KhpA from Lentisphaerota is a small bacterial RNA-binding protein, and the sequence used here may be one domain of it.

Target sequence: MIKSFFKFLTGKSGASRGVQGSSKSTGSTGSLKDLENFVDYVVRALVDYPDSVRVSSDLEKDIKVIKIDCKKEDIGKIVGKRGKTIMAIRSLVSGAAGRLREKVSVEVVD

Its site spans helices, strands and adjoining loops, and faces an antibody Fv whose chains are each numbered sequentially.

Starting design: VH: EVQLQQSGAELVRPGALVKLSCKASGFFYNYDSIHWVKQRPEQGLELIGWINLFYDEIIYDPKFQDKASITADTSSNTAYLQLSSLTSEDTAVYYCARGDTILGMYWGQGTTLTVSS VL: DIKMTQSPSSMSASLGESVTITCKASRDVGLRVSWYQQKPWKSPKTLIYYSSFLGDGVPSRFSGSGSGQDYSLTISSLESDDTATYYCLQSYKKSVTFGSGTKLELK

The two are predicted to dock like this:
């Protein structure tokens, strides 16, 4: 079990993840994917319609932008009172990204 | 919480150049931008432009592209607004404000600029 | 280039009345609208952000609403301290535009 799981994490498992770019699962790329998954997990826990949540990322001007797409009714739950929820998410992501020496931001899609 | 402290009032001659400052204290996030806003006497608020220190991004309103220069010094957490070729139409209060795309703006106290011969 | 059309430009109302100020954006701004109160010789103060969220220390008689292109600020139960000029602001993406302002005077 543990060896299978480890091989799955390090190998070309079926998830090859459709990595058809230049990079094949580098540590830096994997770490940024972990930040996307973190945001995805937190947002789904906050909203009324978790199955409609889509988290993706783009590179904009050398900054990785994690984008949260969700139902309009759920935007207020991600922002939170006085914006404290989105600020907390942004702060945690920024702190973790700093350890990776990466610039990462989090935005809500309209 | 970020506090914004702006430089003092300025009285200058037409044609001169002035540099206004806005010192931020407290904690900045990478989403914070410093905006410069002009308000002429008994007039509305006009955006001049803004700077984001994390992204090294500066955006100007087209009306001010040839009038204003926005800069910053990250070591002192200070943003600057430089205005050139001053005329009486530049007589105004100039605000700096901290803001982002969601949280709106928190305003400095304003700096009065008077351009008089 | 997103324009904000704020109306009315001025209004008079009595203590205790409700008033509504509107802003129309030239395109959908995704709820990125905030409202500010400015008294003479003072900096603007945040009333509402993200279309409807109340700013810190702002009385609940202030409320915001709207979506898409159409946004409003409502002030219920007017008090004398509400004499001021009110501005909307859109901050969609990299664009920032103020409305022209609404001067509110009490009769």
């Amino acid at each position: 079990m543990i060896k299978s799981f480890f091989k799955f994490l390090t190998g070309k498992s079926g998830a090859s993840r459709g990595v058809q770019g230049s990079s094949k699962s580098t540590g830096s790329t994997g770490s940024l994917k972990d930040l996307e998954n973190f945001v995805d997990y937190v947002v789904r826990a906050l909203v009324d319609y978790p199955d409609s949540v889509r988290v993706s990322s783009d590179l904009e001007k050398d900054i990785k932008v994690i984008k949260i797409d969700c139902k309009k009714e759920d935007i207020g739950k991600i922002v939170g009172k006085r914006g404290k929820t989105i600020m907390a998410i942004r702060s945690l992501v920024s702190g973790a990204a700093g350890r990776l020496r990466e610039k990462v931001s989090v935005e809500v899609v309209d | 919480e970020v506090q914004l402290q702006q430089s003092g009032a300025e009285l200058v001659r037409p044609g001169a150049l002035v540099k206004l400052s806005c010192k931020a204290s407290g904690f900045f996030y990478n989403y914070d931008s410093i905006h410069w806003v002009k308000q002429r006497p008994e007039q509305g608020l006009e955006l001049i432009g803004w700077i984001n220190l994390f992204y090294d991004e500066i955006i100007y309103d087209p009306k001010f592209q040839d009038k204003a220069s926005i800069t910053a010094d990250t070591s002192s957490n200070t943003a600057y607004l430089q205005l050139s070729s001053l005329t009486s139409e530049d007589t105004a209060v100039y605000y700096c404000a901290r803001g982002d795309t969601i949280l709106g703006m928190y305003w400095g106290q304003g700096t009065t600029l008077t351009v008089s011969s | 280039d997103i324009k904000m059309t704020q109306s009315p430009s001025s209004m008079s109302a009595s203590l205790g009345e409700s008033v509504t100020i509107t802003c129309k954006a030239s395109r959908d701004v995704g709820l990125r609208v905030s409202w500010y109160q400015q008294k003479p010789w003072k900096s603007p103060k945040t009333l509402i952000y993200y279309s409807s969220f109340l700013g810190d220390g702002v009385p609940s008689r202030f409320s915001g609403s709207g979506s898409g292109q159409d946004y409003s600020l409502t002030i219920s139960s007017l008090e004398s301290d509400d004499t001021a000029t009110y501005y909307c602001l859109q901050s969609y993406k990299k664009s920032v535009t103020f409305g022209s302002g609404t001067k509110l005077e009490l009769k």

The target's helices offer nonpolar surface at I75, G76, V79 and M87, with basic R82 and R90 nearby. Its strands present I63, K103 and accessible backbone from V104 to V108. Binder residues are marked heavy or light, and all others belong to the target. Every structure described, and every gain, loss or neutral effect, is a computational estimate and not a measurement.

The first variant is heavy F54H, at a CDR-H2 ring that rests on target K103. If this change were made, binding would probably be about the same. Histidine only grazes K103 and V104, while heavy Y55 gains contact with S105, so the phenyl ring seems to offer little that cannot be replaced. The starting design remains the running best.

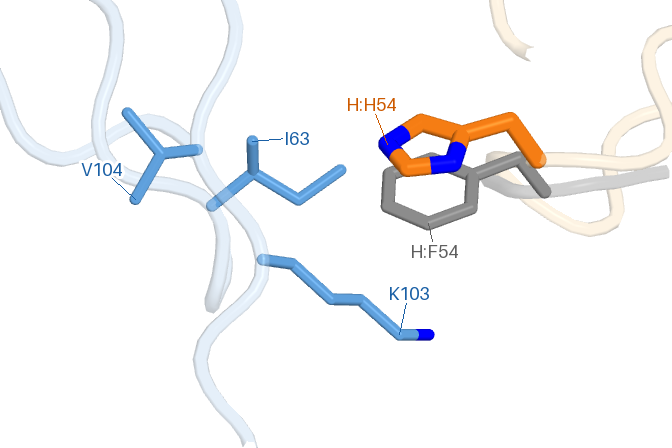
Heavy F54H, with the old side chain gray, the new one orange, and target I63, K103 and V104 blue. Only one of the repeated predictions is pictured each time, with dashes for its possible hydrogen bonds; a bond that most other predictions lack is treated as absent in the text.

Heavy F54Y + Y55I + L103I alters residues lying against target K103, I63 and M87, respectively. The combination makes for a better predicted binder and becomes the running best. In a shifted pose, heavy Y54 touches S94 and hydrogen-bonds with K103 and the V104 backbone. Heavy I55 keeps I63, and heavy I103 meets G83 as well as M87. Heavy D56 gains a salt bridge to K103, while heavy D100 loses one to R90. Firmer attachment to the strand may explain the gain, though no single change can be credited.

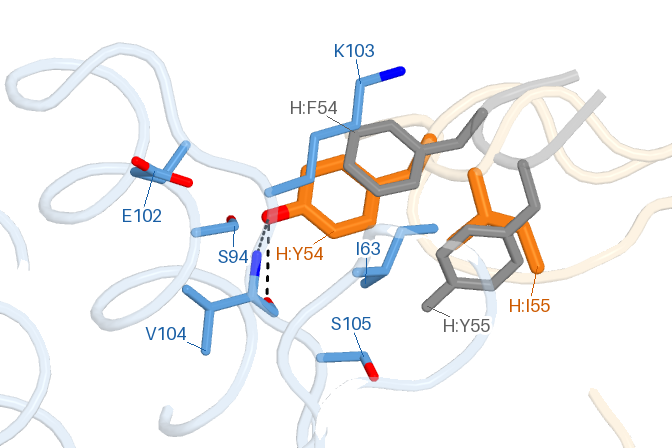
Heavy F54Y + Y55I with target I63, S94, K103 and V104.

In heavy I103P + light Y49V, the outgoing isoleucine contacts target G83 and M87, and the framework tyrosine hydrogen-bonds to the G80 backbone. The bottom line is far poorer predicted binding. No reliable pose emerges. Proline may distort CDR-H3, or valine may be too short to reach the target.

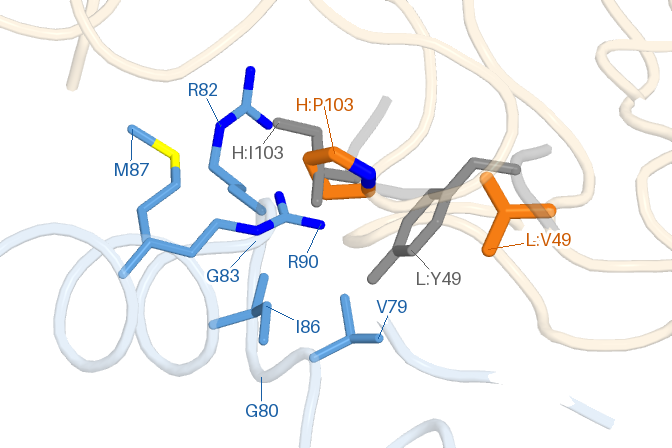
Heavy I103P + light Y49V with target V79, G80, G83 and M87.

Heavy Y54F + I103L restores two starting residues, replacing the tyrosine bonded to target K103 and V104 and the isoleucine on G83 and M87. With both changes, binding would probably stay much as it is. Heavy F54 merely brushes S94, but heavy L103 keeps both contacts, heavy D100 regains R90 and heavy T101 hydrogen-bonds to E107. Losses and gains may cancel, and the pair is not carried forward.

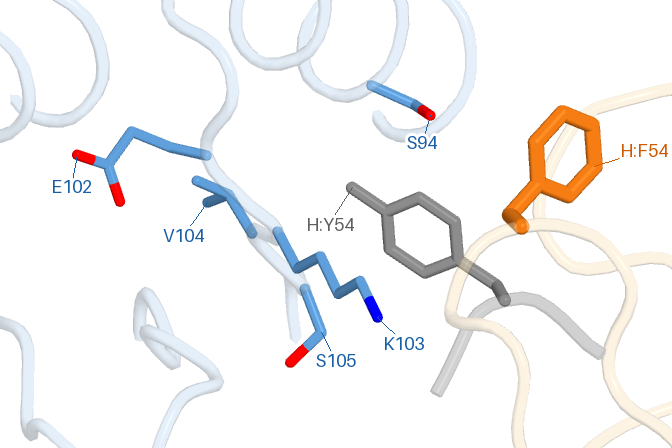
Heavy Y54F with target S94, K103 and V104.

Heavy Y106E + light L31E + light R32M replaces residues touching target R82, K72 and D110, respectively. The arginine both pairs with the D110 charge and hydrogen-bonds to the V108 backbone. Against the target, this makes for a far worse binder in prediction. With no dependable pose the cause is uncertain, but losing the arginine's bonds and putting charges in place of two packing side chains could both contribute.

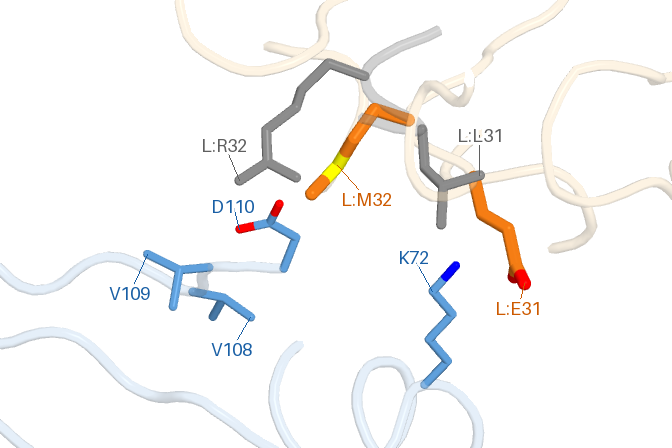
Light L31E + R32M with target K72, V108 and D110.

Heavy I55K + light Y49F changes the isoleucine on target I63 and the tyrosine bonded to G80. The net result is improved predicted binding and a new running best. The pose shifts, and light F49 lies against V79, R82 and G83, while heavy K55 retains I63. Heavy Y29 gains S91 and heavy D100 recovers R90, although heavy Y54 leaves S94 and light R32 no longer rests on D110. Shedding the hydroxyl may let the ring settle onto the target, and lysine's methylenes can stand in for isoleucine, but the two effects are not separated.

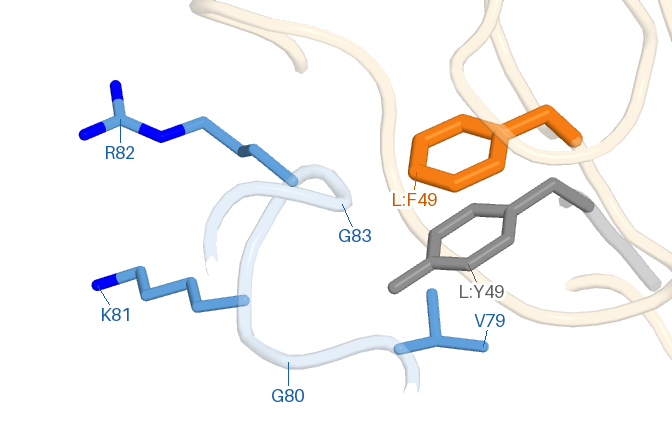
Light Y49F with target V79, G80, R82 and G83.

Heavy Y29F + light R32T + light F53Y alters, in order, a contact with target S91, the hydrogen bond to V108 and a ring covering G76 and V79. If these changes were made, binding would probably be severely compromised. The complex cannot be placed with confidence. Threonine likely lacks arginine's reach, though either aromatic change may share the blame.

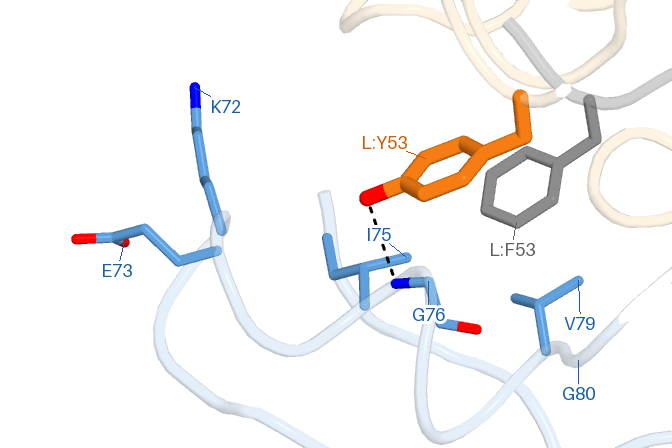
Light F53Y with target I75, G76 and V79.

Heavy I102Y enlarges a CDR-H3 residue that only skims target V79, I86, R90 and E107. It makes for a worse predicted binder. The tyrosine meets V108 and hydrogen-bonds to its backbone, yet heavy Y29 loses S91. Accommodating the ring may cost more elsewhere than the new bond returns.

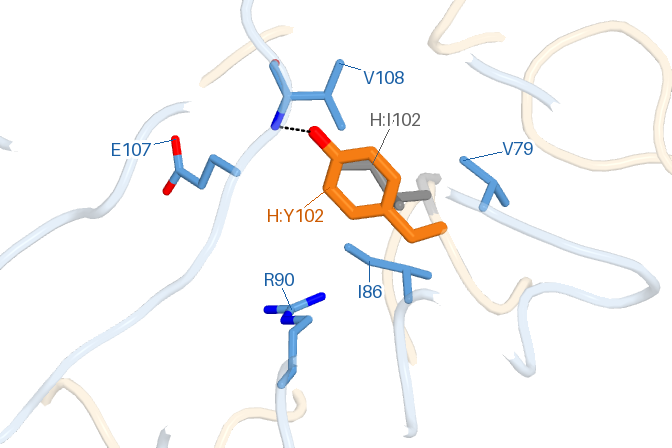
Heavy I102Y with target V79, I86, R90 and V108.

Heavy Y54M + heavy D56S + light R32Q replaces a tyrosine whose backbone bonds to target K103, an aspartate now without a stable partner, and the arginine bonded to V108. The bottom line is much poorer predicted binding. Methionine only grazes I63 and K103, and neither serine nor glutamine holds a contact. The loss of both hydrogen bonds along the strand is a plausible cause.

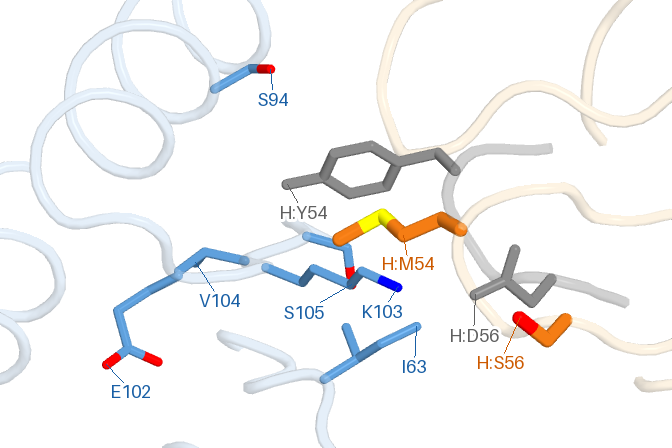
Heavy Y54M + D56S with target I63, K103 and V104.

Heavy Y29V + Y31E + Y54Q removes the tyrosines that meet target S91, R90 and K103. With these changes, binding would probably be greatly weakened. The pose moves, heavy V29 disengages, heavy E31 hydrogen-bonds to S91, and heavy Q54 makes only glancing contacts. Heavy D32 gains a salt bridge to R90, but heavy K55 loses I63 and light F49 loses R82. The new polar contacts apparently cannot make up for the lost packing.

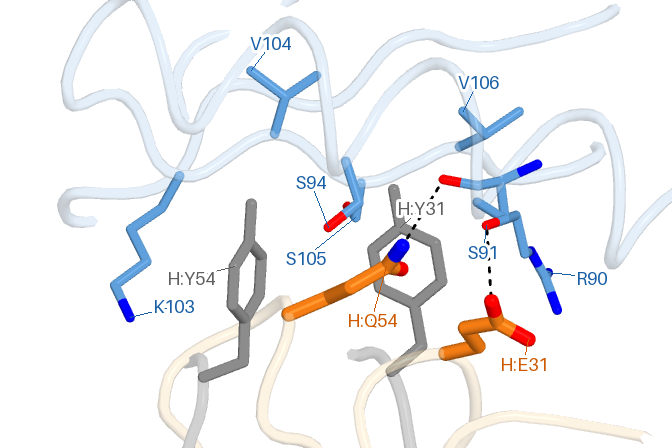
Heavy Y31E + Y54Q with target R90, S91, S94 and K103.

Light F53L exchanges the CDR-L2 ring over target G76 and V79 for a branched side chain. Against the target, it is expected to make a worse binder. Leucine touches the same residues, so the contacts alone do not explain the loss. A flat ring may better cover the helix backbone that glycine leaves exposed.

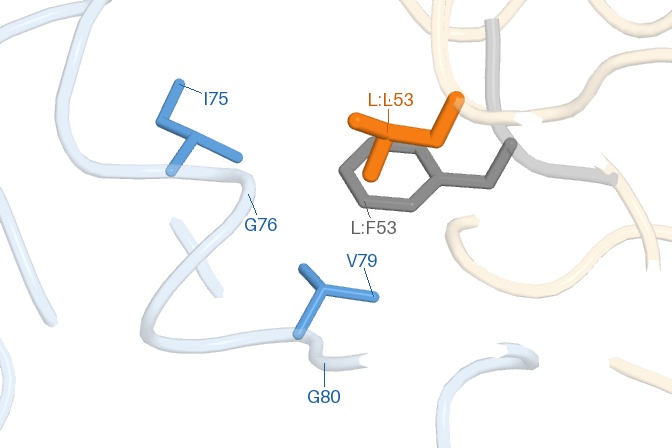
Light F53L with target I75, G76, V79 and G80.

Light F53Y, this time alone, adds a hydroxyl to that same ring over G76 and V79. The predicted result is poorer binding. Tyrosine stays on G76 and hydrogen-bonds to its backbone, but gives up V79. Taken with the leucine variant, this suggests a patch that prefers a side chain both flat and nonpolar.

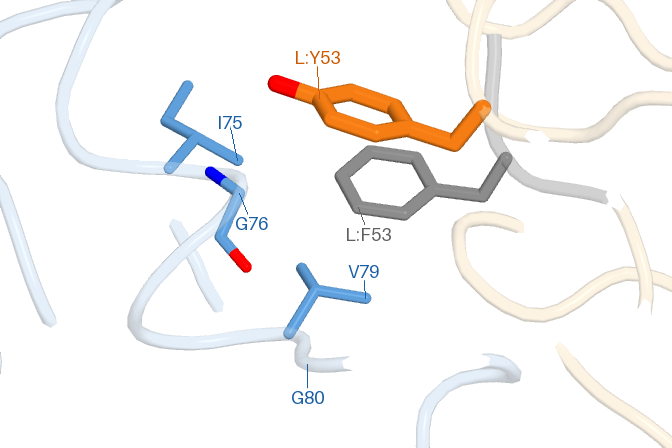
Light F53Y with target I75, G76, V79 and G80.

Heavy Y29W + light R32L + light F53N changes the partners of target S91, the V108 backbone, and the G76 and V79 patch. If it were made, binding would probably suffer badly. Neither tryptophan nor leucine finds a lasting contact, and asparagine just brushes G76. Leucine's side chain cannot donate a hydrogen bond and asparagine offers little nonpolar surface, so several losses likely add up.

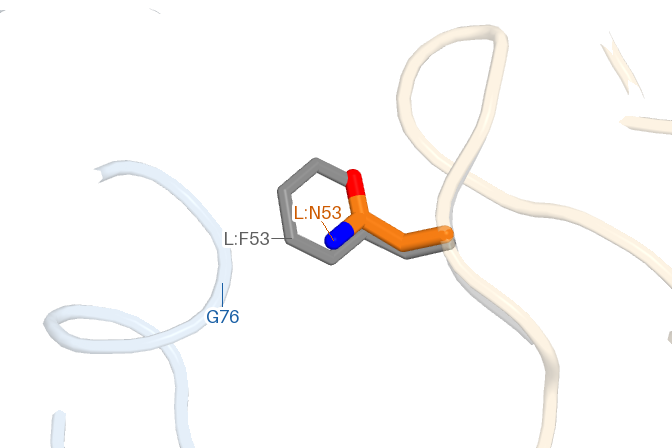
Light F53N with target G76, the old binder laid onto the new pose.

Heavy Y31I replaces the CDR-H1 ring that leans on target R90. It makes for an essentially unchanged binder in prediction and is not kept. Isoleucine scarcely reaches S105, but heavy D56 forms a salt bridge with K61 and light F53 adds G80. These gains may offset the missing ring.

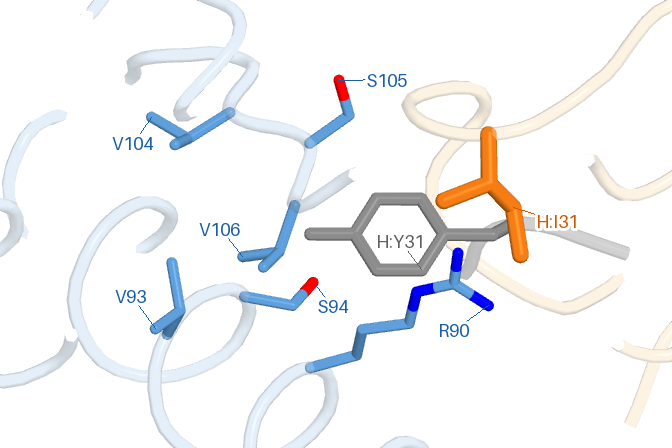
Heavy Y31I with target R90, S94 and S105.

Heavy Y31W + heavy Y54G + light Y50G replaces tyrosines that meet target R90, K103 and I75. The bottom line is poorer predicted binding. Tryptophan spreads across M87, R90 and S94, and heavy G54 keeps the backbone bond to K103, but light G50 loses I75. Heavy I102 gains I86 as heavy Y29 leaves S91. Two glycines remove surface and may loosen their loops, perhaps outweighing whatever the larger ring adds.

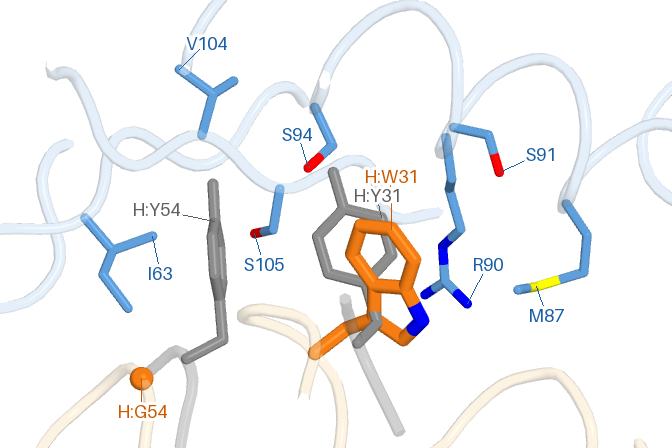
Heavy Y31W + Y54G with target I63, M87, R90 and S94.

Heavy Y54F, now on its own, takes the hydroxyl from the residue whose backbone bonds to target K103. With this change, binding would probably be compromised. Phenylalanine rests against K103, but the hydrogen bond is gone. Since that bond comes from the backbone and survives with glycine, the hydroxyl likely acts indirectly, perhaps by influencing how the ring sits.

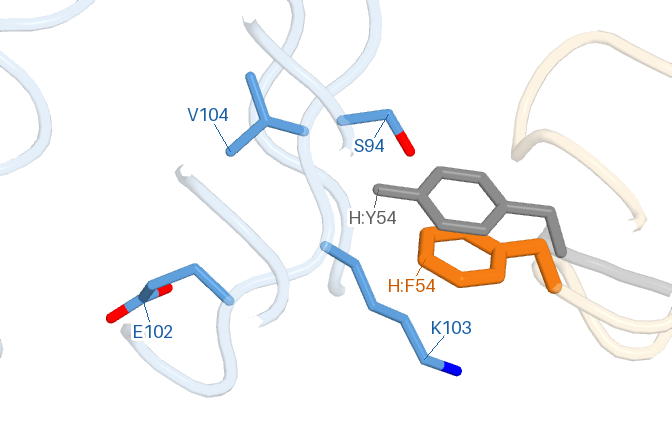
Heavy Y54F with target S94, E102, K103 and V104.

Light G30I adds a side chain where CDR-L1 only just reaches target D110. Against the target, it makes for a worse predicted binder. Isoleucine presses on D110, while heavy Y29 loses S91 and heavy K55 loses I63. A hydrocarbon is a poor partner for a carboxylate, and its bulk may nudge the Fv away from other contacts.

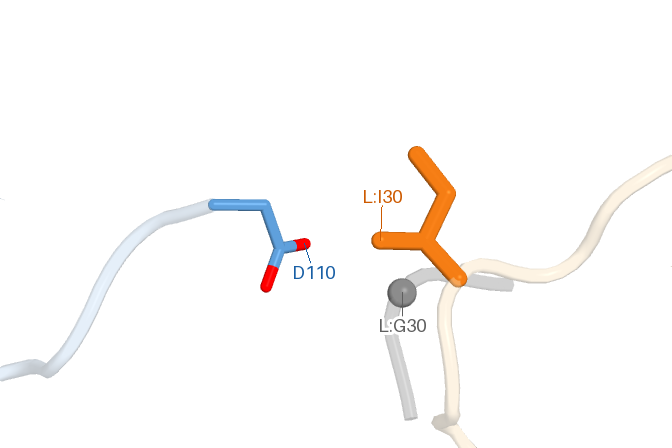
Light G30I with target D110.

Heavy I103L returns the starting leucine to the CDR-H3 position resting on target M87. The result is greatly improved predicted binding, and the variant becomes the running best. Leucine still contacts M87, while heavy Y31 gains V104 and heavy D56 forms a salt bridge with K61. Moving the branch point away from the backbone may let the heavy-chain loops seat better. The same change was part of a neutral pair with heavy Y54F, where losing the hydroxyl, or the different background, may have masked it.

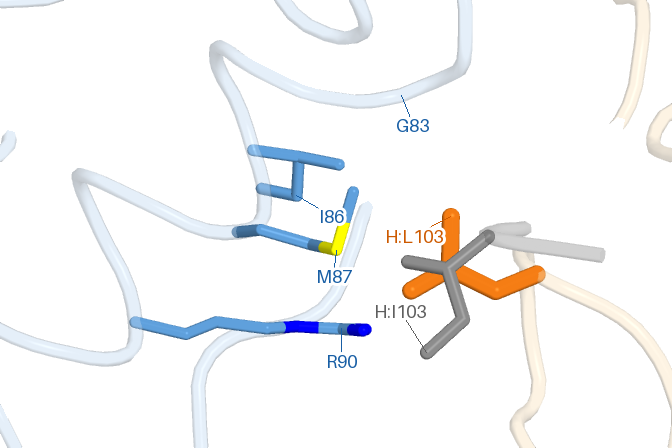
Heavy I103L with target G83, I86, M87 and R90.

This last variant is the best overall, differing from the start by heavy F54Y + heavy Y55K + light Y49F. It is predicted to bind far better than the starting design, with a confidently modelled interface.

Final design: VH: EVQLQQSGAELVRPGALVKLSCKASGFFYNYDSIHWVKQRPEQGLELIGWINLYKDEIIYDPKFQDKASITADTSSNTAYLQLSSLTSEDTAVYYCARGDTILGMYWGQGTTLTVSS VL: DIKMTQSPSSMSASLGESVTITCKASRDVGLRVSWYQQKPWKSPKTLIFYSSFLGDGVPSRFSGSGSGQDYSLTISSLESDDTATYYCLQSYKKSVTFGSGTKLELK

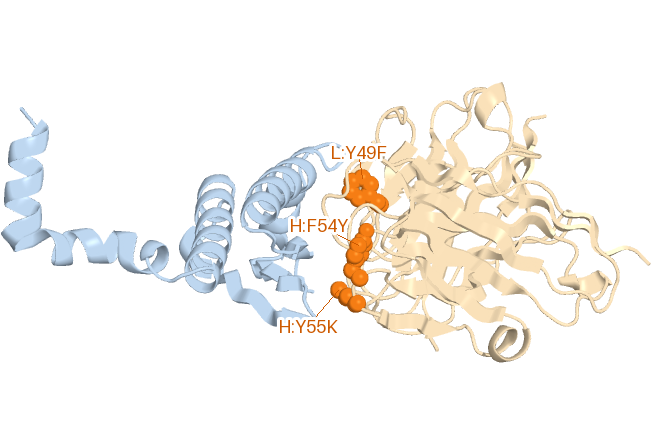
The whole final complex, with the target pale blue, the binder pale orange and side chains that differ from the start as orange spheres.

On this target's helices, the predictions favor nonpolar side chains of particular shapes: leucine over isoleucine at heavy 103 against M87, phenylalanine over leucine or tyrosine at light 53 against G76 and V79, and isoleucine over tyrosine at heavy 102. Light F49 on V79, R82 and G83 and light Y50 on I75 extend this surface, though neither is tested alone.

Along the strands, they favor tyrosine over phenylalanine at heavy 54, which ends up against I63, together with charged residues that meet opposite charges. In the final model, heavy K55 pairs with E60 and heavy D56 with K61, while light R32 reaches both D110 and the V108 backbone. On the helical side, heavy D100 pairs with R90 and light D56 with K84. Every variant that replaces light R32 or heavy Y29 fares far worse, always alongside other changes, so both are prudent to keep, whereas heavy 31 tolerates isoleucine.

The predictions discourage extra bulk at light 30 or heavy 102, stripping several aromatic residues at once, and trading a well-fitted nonpolar contact for a new hydrogen bond.